# Mutating a nanobody against a yippee-like protein

## The starting design

The starting design was a 120-residue nanobody (VHH) modelled against Protein yippee-like from Nosematidae. All structures and outcomes here were predictions, with no affinity measurements behind them.

Target sequence: MTQQILRNPFVVQCKACNFIICDSFSLLDYKNNLLIFSSVASTVTIDSNKHTDSDTVYSIIRCKCSNMVGRKYFTTNVDMNGYSGMYFINKECVYSYMLGGNSGCKNVTLHDVAEDVEKLQKLCLYLYKKINNGK

Starting nanobody: QVQLQESGGGLVQAGGSLRLSCAASGSLSDTNILGWYRQAPGKQRELLASINNHDRTNYADSVKDRFTISRDNAKNTVYLQINSLKPEDTAVYYCNSRTFLPEFRILVYWGQGTQVTVSS

Backbone model:
Amino acid sequence: MTQQILRNPFVVQCKACNFIICDSFSLLDYKNNLLIFSSVASTVTIDSNKHTDSDTVYSIIRCKCSNMVGRKYFTTNVDMNGYSGMYFINKECVYSYMLGGNSGCKNVTLHDVAEDVEKLQKLCLYLYKKINNGK
Amino acid sequence: QVQLQESGGGLVQAGGSLRLSCAASGSLSDTNILGWYRQAPGKQRELLASINNHDRTNYADSVKDRFTISRDNAKNTVYLQINSLKPEDTAVYYCNSRTFLPEFRILVYWGQGTQVTVSS
Repeated sequence: MTQQILRNPFVVQCKACNFIICDSFSLLDYKNNLLIFSSVASTVTIDSNKHTDSDTVYSIIRCKCSNMVGRKYFTTNVDMNGYSGMYFINKECVYSYMLGGNSGCKNVTLHDVAEDVEKLQKLCLYLYKKINNGK
Repeated sequence: QVQLQESGGGLVQAGGSLRLSCAASGSLSDTNILGWYRQAPGKQRELLASINNHDRTNYADSVKDRFTISRDNAKNTVYLQINSLKPEDTAVYYCNSRTFLPEFRILVYWGQGTQVTVSS
């Protein structure tokens, strides 16, 4: 049996508060438990403080709720091969939520439904802001 | 399941150009990323360029002024235009497909590779 490939986009939400960090539209790569994006949501903040690790310079990426979710690298090394200025999101700090796809709903609890409703509400706010801010 | 078939490699003189093609069979998702890598003898495989399903591109610093990635959605094909070729570009060039799955899993497919040899 062939494995079904996902055809739907996804968003990435902060584990602490479910606010949207970024979406699959800007996903460039995934490696070493890091998701690499070309852009993040406008409510995501980048710390003004910069940190130096032996051959790289970076700032902390934070959710609107101040939770740390990743790093923005300003200099690259061989391992970051052309990703200077990109947003590296730590998968341990976020959930993915796939738009328009779900299977296996027969064992859904009220808790599962409540979580999905909250995620959907945050997605609706994100989309509303994109439509109104994209003009 | 995705199958990838590269073509367009060969022998070329320094300063020349080649256009590599990669035909993808199977269904590609909205989250799919297509890319080109190369591996020279005795070296690690390195990313050259990638393109996602929304035409966002990325290039390795060493090639960004000489290489161009593009895609034809109707043919399900990704291209790599490689210009101003140097002998150090001699390598096997691989097409790659990465598809993001729920819970941050990823499916990775590789082509068989196509040899590019640049003579001085």

Numbering runs sequentially along each chain, not by an antibody scheme. Target residues are always marked as such; the rest are the nanobody's.

CDR3 lay across the target's strands. Phe100 rested on target Phe10, Leu27 and Leu35, Pro102 on target Met98, and Phe104 among target Leu35, Lys91, Val94, Tyr95 and Ser96, while Arg98 formed a salt bridge with target Asp29. CDR2 met the helix at target Phe25, CDR1 followed the loop around target Arg7, and framework Leu47 touched target Tyr83.

Each step mutated the parent sequence, the best design so far, and was compared with it.

## Step 1: S27Y and Y59E

S27Y in CDR1 and Y59E in CDR2 left the design about level by the score, so the parent sequence stayed. Ser27 had only grazed target Arg7, whereas Tyr27 hydrogen-bonded to target Asn8 and the backbone of target Leu6. Position 59 remained marginal, near target Gly82. The added contacts brought no clear predicted benefit.

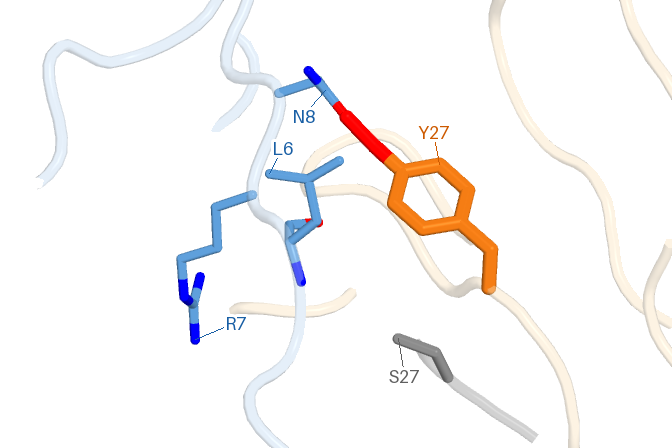
S27Y near target Leu6, Arg7 and Asn8, with the old side chain gray, the new one orange and target residues blue. Each close-up shows one of several predicted models, with close polar atoms joined by dashes; the text goes by what most predictions agree on, which may be fewer bonds.

## Step 2: S29L and N52V

The pair S29L and N52V was expected to hurt and was dropped. Ser29 had skimmed target Arg7, and Asn52 had hydrogen-bonded to the backbone of target Phe25 and Leu27. Valine's side chain cannot make such bonds, but the variant had no reliable pose, leaving the cause open.

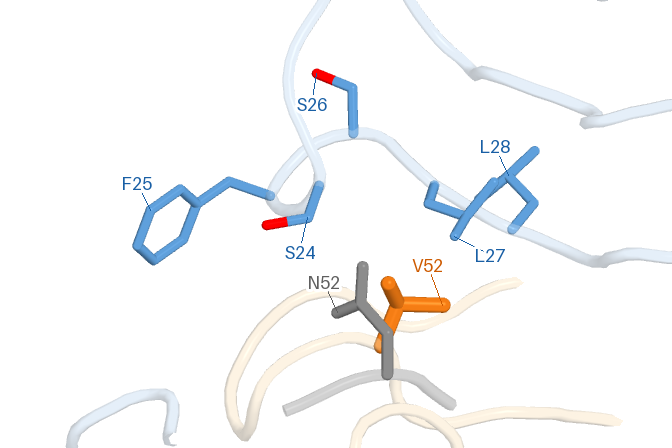
N52V beside target Phe25, Ser26 and Leu27.

## Step 3: R105T and I106Q

With R105T and I106Q in CDR3, the design was superior by the score and became the parent sequence. Arg105 had lacked a stable partner, and Thr105 only brushed target Lys91. Gln106 lay against target Tyr30, as isoleucine had. Elsewhere, Asp30 gained a salt bridge with target Arg7, while Thr31 and Phe100 left target Phe10. The benefit may have been indirect, and neither mutation could be credited alone.

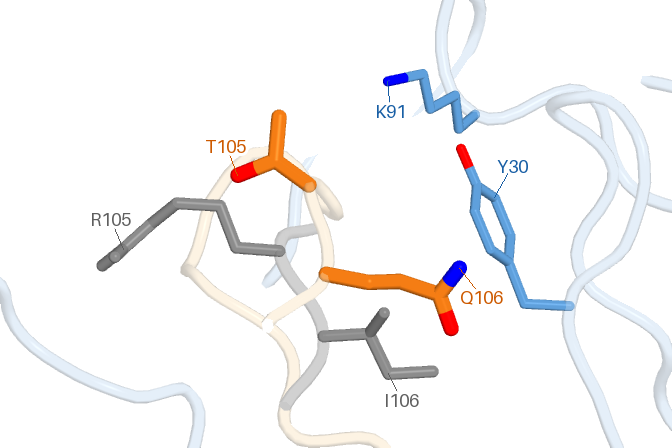
I106Q and R105T with target Tyr30 and Lys91.

## Step 4: T31I and N52L

T31I with N52L made the nanobody far less likely to bind, by the model, and the pair was discarded. Thr31 in CDR1 had made no lasting contact, while Asn52 had bonded to the backbone of target Phe25 and Leu27. Both became hydrophobic, but no dependable complex emerged to show which change mattered.

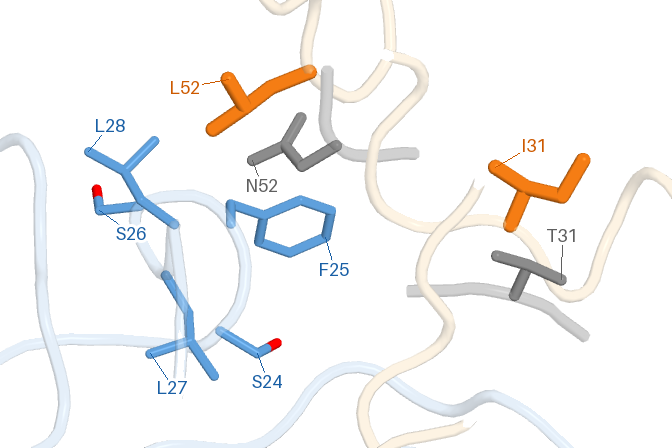
N52L and T31I with the target stretch from Ser24 to Leu28.

## Step 5: N58Q and R98N

N58Q and R98N gave an expected weaker binder and were not kept. Like Asn58, Gln58 bonded to the backbone of target Gly82 and touched target Tyr83, but it lost target Leu28. Arg98 had hydrogen-bonded to the backbone of target Tyr30, which Asn98 scarcely reached, and the pose shifted. Lost reach at position 98 was one plausible cause.

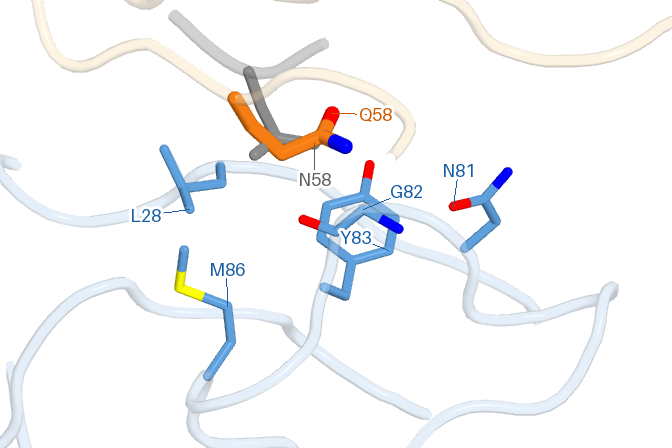
N58Q among target Leu28, Gly82 and Tyr83.

## Step 6: D30F and T99N

The variant carrying D30F and T99N was far inferior by the score and was set aside. Asp30 and Thr99 had both leaned on target Ile5, and Asp30 had paired with target Arg7. Phenylalanine replaced that negative charge with a bulky ring, a possible reason for the loss, although the variant could not be placed with confidence.

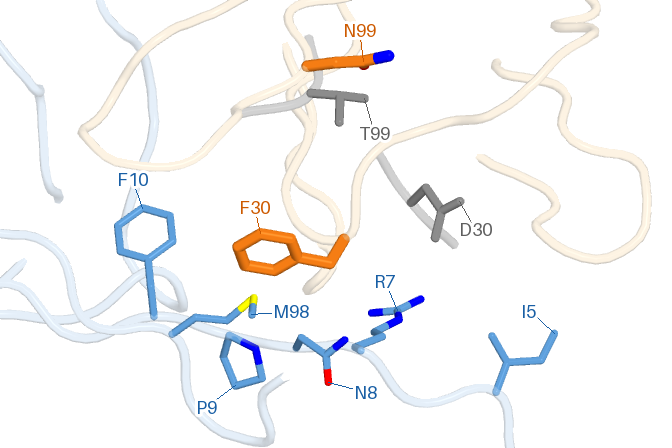
D30F and T99N near target Ile5, Arg7 and Phe10.

## Step 7: N53M and R56F

In CDR2, N53M and R56F were expected to hurt badly and were rejected. Asn53 had hydrogen-bonded to target Asn8, and Arg56 to target Ser38 and the backbone of target Phe25. No trustworthy pose resulted, perhaps because the hydrophobic replacements could not satisfy those polar groups.

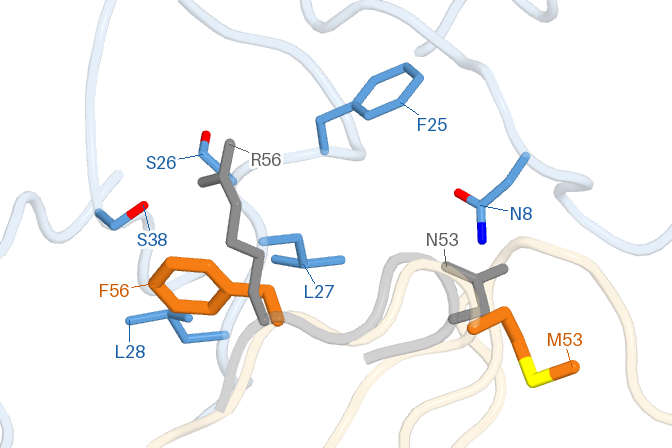
R56F and N53M laid onto the earlier design's pose, near target Asn8, Phe25 and Ser38.

## Step 8: N52L and L101Y

N52L and L101Y gave an expected stronger binder, and both were carried forward. Leu52 traded asparagine's hydrogen bonds for packing against target Phe25. In CDR3, Leu101 had rested on target Gln3 and Ile5, whereas Tyr101 only grazed target Asn8 and Phe10. The pose shifted, and framework Tyr37 and Gln44 gained hydrogen bonds to target Tyr83 and Asn81, respectively.

The Asn52 bonds were therefore dispensable here. N52L had also been made on the same parent sequence in step 4, so the accompanying mutation made the difference: T31I may have hurt, L101Y may have helped, or both.

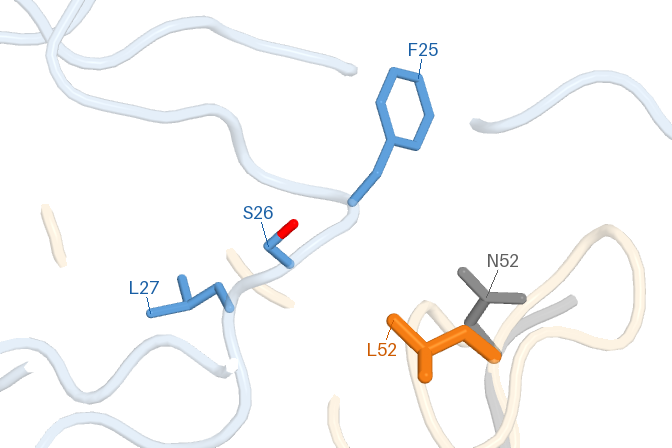
N52L beside target Phe25, Ser26 and Leu27, with the old binder laid onto the new pose.

## Step 9: S29F and Q106I

After S29F and Q106I, binding was far less likely by the model, and the parent sequence stood. Ser29 had hardly met target Ile5, while Gln106 had packed against target Tyr30 and bonded to its backbone. The variant found no convincing pose. Losing that bond or adding bulk to CDR1 could have been responsible, though the starting design had accommodated Ile106.

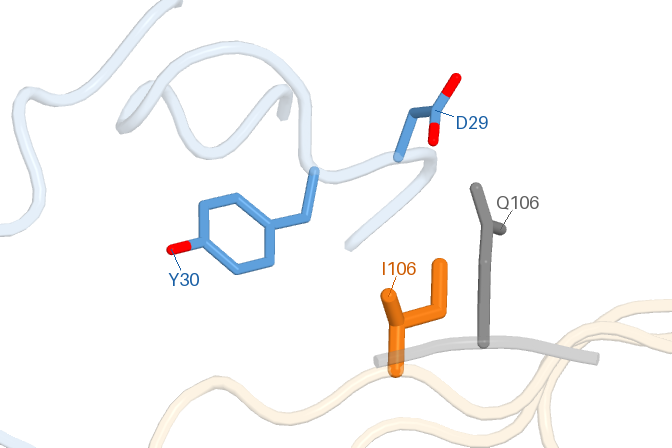
Q106I next to target Asp29 and Tyr30.

## Step 10: L52I and P102A

L52I with P102A proved far inferior by the score and was not retained. Leu52 had contacted target Phe25, but Ile52 met target Leu28 instead. Ala102 preserved proline's contact with target Phe10 and its backbone bond to target Ser96, yet lost target Met98. The Tyr37 and Gln44 hydrogen bonds also vanished, suggesting that altered branching or loop stiffness could unsettle distant contacts.

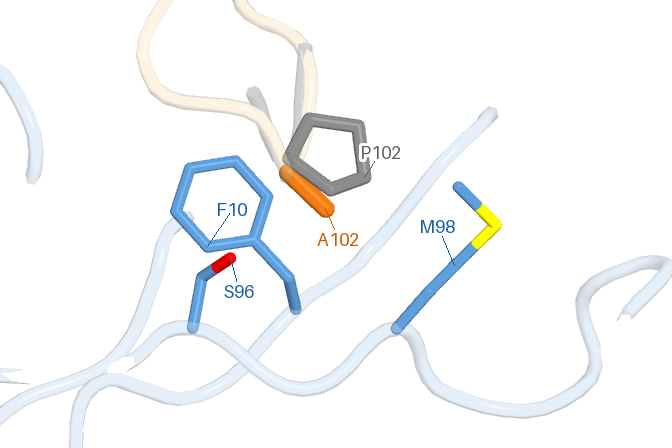
P102A with target Phe10, Ser96 and Met98.

## Step 11: D30N and F100P

A much weaker binder was expected from D30N and F100P, so neither was kept. Asp30 had formed a salt bridge with target Arg7, and Phe100 had covered target Phe10, Leu27, Leu28 and Asp29. The pair removed a charge and an aromatic ring while constraining the CDR3 backbone. Any of these might explain why no reliable pose appeared.

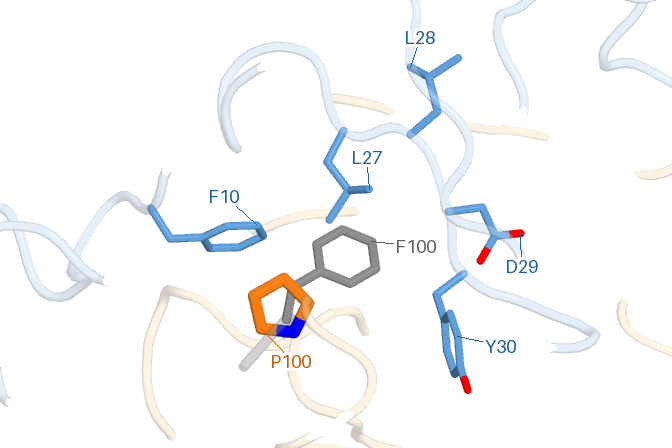
F100P among target Phe10, Leu27, Leu28 and Asp29.

## Step 12: R56F and F104M

R56F and F104M were expected to hurt greatly and were dropped. Arg56 now only skimmed target Phe25 and Ser26, whereas Phe104 nestled among target Tyr30, Leu35, Val94 and their neighbours. Flexible methionine may have filled that site poorly. However, the variant's placement was uncertain, and R56F had also featured in step 7's large loss.

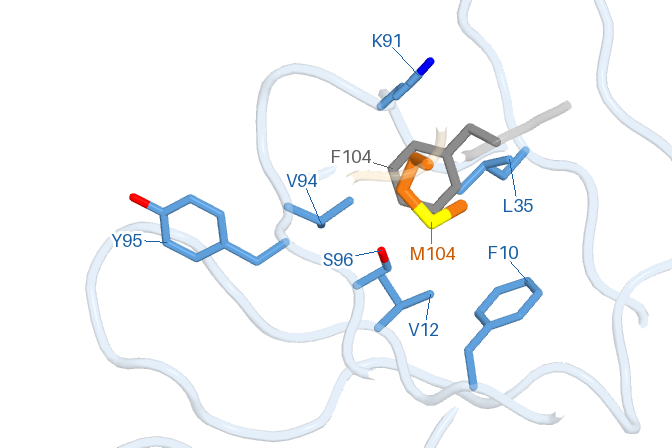
F104M facing target Leu35, Lys91, Val94 and Tyr95.

## Step 13: I33V and N53R

I33V in CDR1 and N53R in CDR2 made the nanobody more likely to bind, by the model, and entered the parent sequence. Ile33 had pressed on target Leu28, which the smaller valine merely brushed. Asn53 had touched target Leu6, while Arg53 had no steady partner, so direct contacts did not explain the gain. An adjustment of CDR3 may have contributed: Phe100 reached target Tyr30, and Tyr101 took over Phe104's backbone hydrogen bond to that residue.

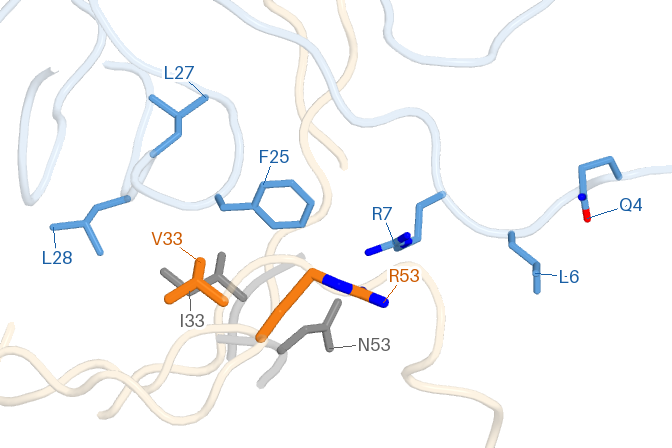
N53R and I33V with target Leu6, Leu27 and Leu28.

## Step 14: D55G and R98K

By the score, D55G with R98K was inferior, leaving the parent sequence unchanged. Position 55 in CDR2 had no lasting target contact before or after. Lys98 kept the salt bridge to target Asp29 without arginine's packing, and Gln106 lost its hydrogen bond to the same residue. Charge alone may have been insufficient, or glycine may have loosened CDR2.

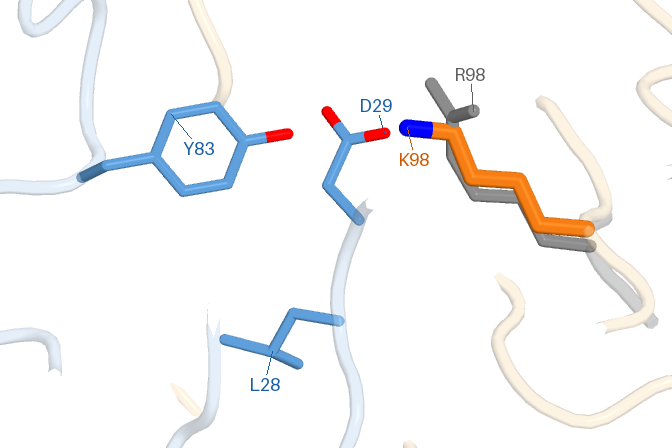
R98K near target Leu28, Asp29 and Tyr83.

## Step 15: D30S and P102A

The design with D30S and P102A was expected to be a weaker binder and was passed over. Asp30 had by now only grazed target Arg7, and Ser30 packed against it. Ala102 again held target Phe10 and Ser96 but lost target Met98. That repetition suggested a role for proline's ring, although P102A was never tried alone.

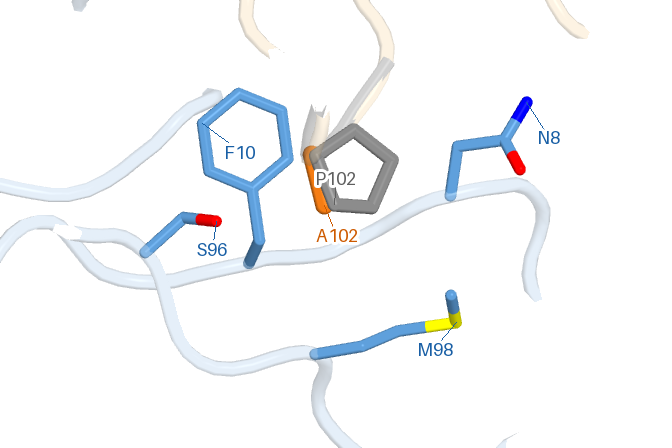
P102A alongside target Asn8, Phe10, Ser96 and Met98.

## Step 16: D30S and T31I

Together, D30S and T31I were expected to hurt severely and were not adopted. Position 30 stayed in slight contact with target Arg7, and position 31 still had no stable partner, so local contacts explained little. Farther away, Tyr101 and Pro102 lost backbone bonds to target Tyr30 and Ser96, and Asp61 stopped packing against target Thr75. Both variants containing T31I fared very poorly, hinting at an effect on loop shape.

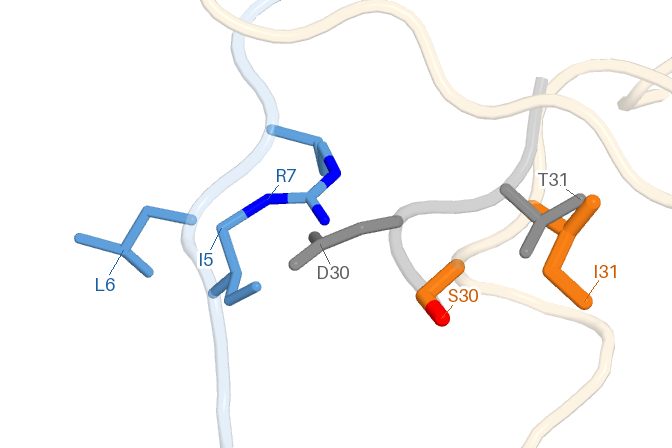
D30S and T31I near target Ile5, Leu6 and Arg7.

## The final design

The best design came from step 13 and carried I33V, N52L, N53R, L101Y, R105T and I106Q. It was far superior to the start by the score, with moderate confidence in its predicted interface.

Final nanobody: QVQLQESGGGLVQAGGSLRLSCAASGSLSDTNVLGWYRQAPGKQRELLASILRHDRTNYADSVKDRFTISRDNAKNTVYLQINSLKPEDTAVYYCNSRTFYPEFTQLVYWGQGTQVTVSS

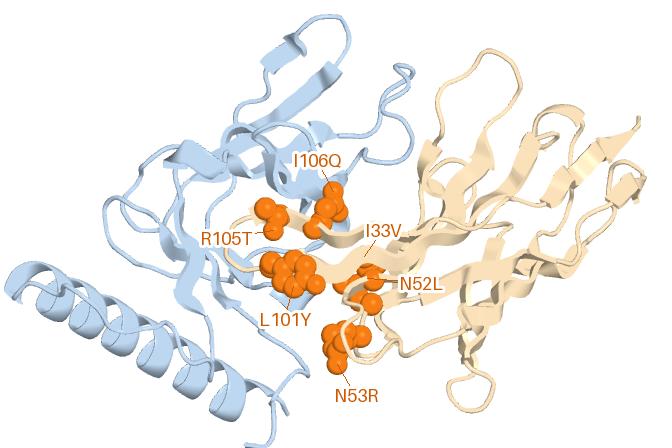
The final complex, with the target pale blue, the binder pale orange and side chains differing from the start as orange spheres.

## What this target wants from a binder

The predictions favored a hydrophobic CDR3 core on the target's strands: aromatic Phe100 and Phe104 against target Phe10, Tyr30 and nearby leucines, with Pro102 reaching target Met98. Beside it, they favored long polar side chains, Arg98 and Gln106, at target Asp29, and a backbone bond from Tyr101 to target Tyr30.

In CDR2, Leu52, His54 and Arg56 covered the region from target Phe25 to Leu28. The framework contributed too, with Tyr37, Gln44 and Asp61 hydrogen-bonding to target Tyr83, Asn81 and Thr75, and Leu47 packing against target Tyr83.

Because mutations came in pairs, each warning remained an inference. The predictions disfavored variants that removed the rings at 100, 102 or 104, shortened Arg98, replaced Asp30, put β-branched residues at 52, or introduced large hydrophobic side chains at 29, 31 or 56.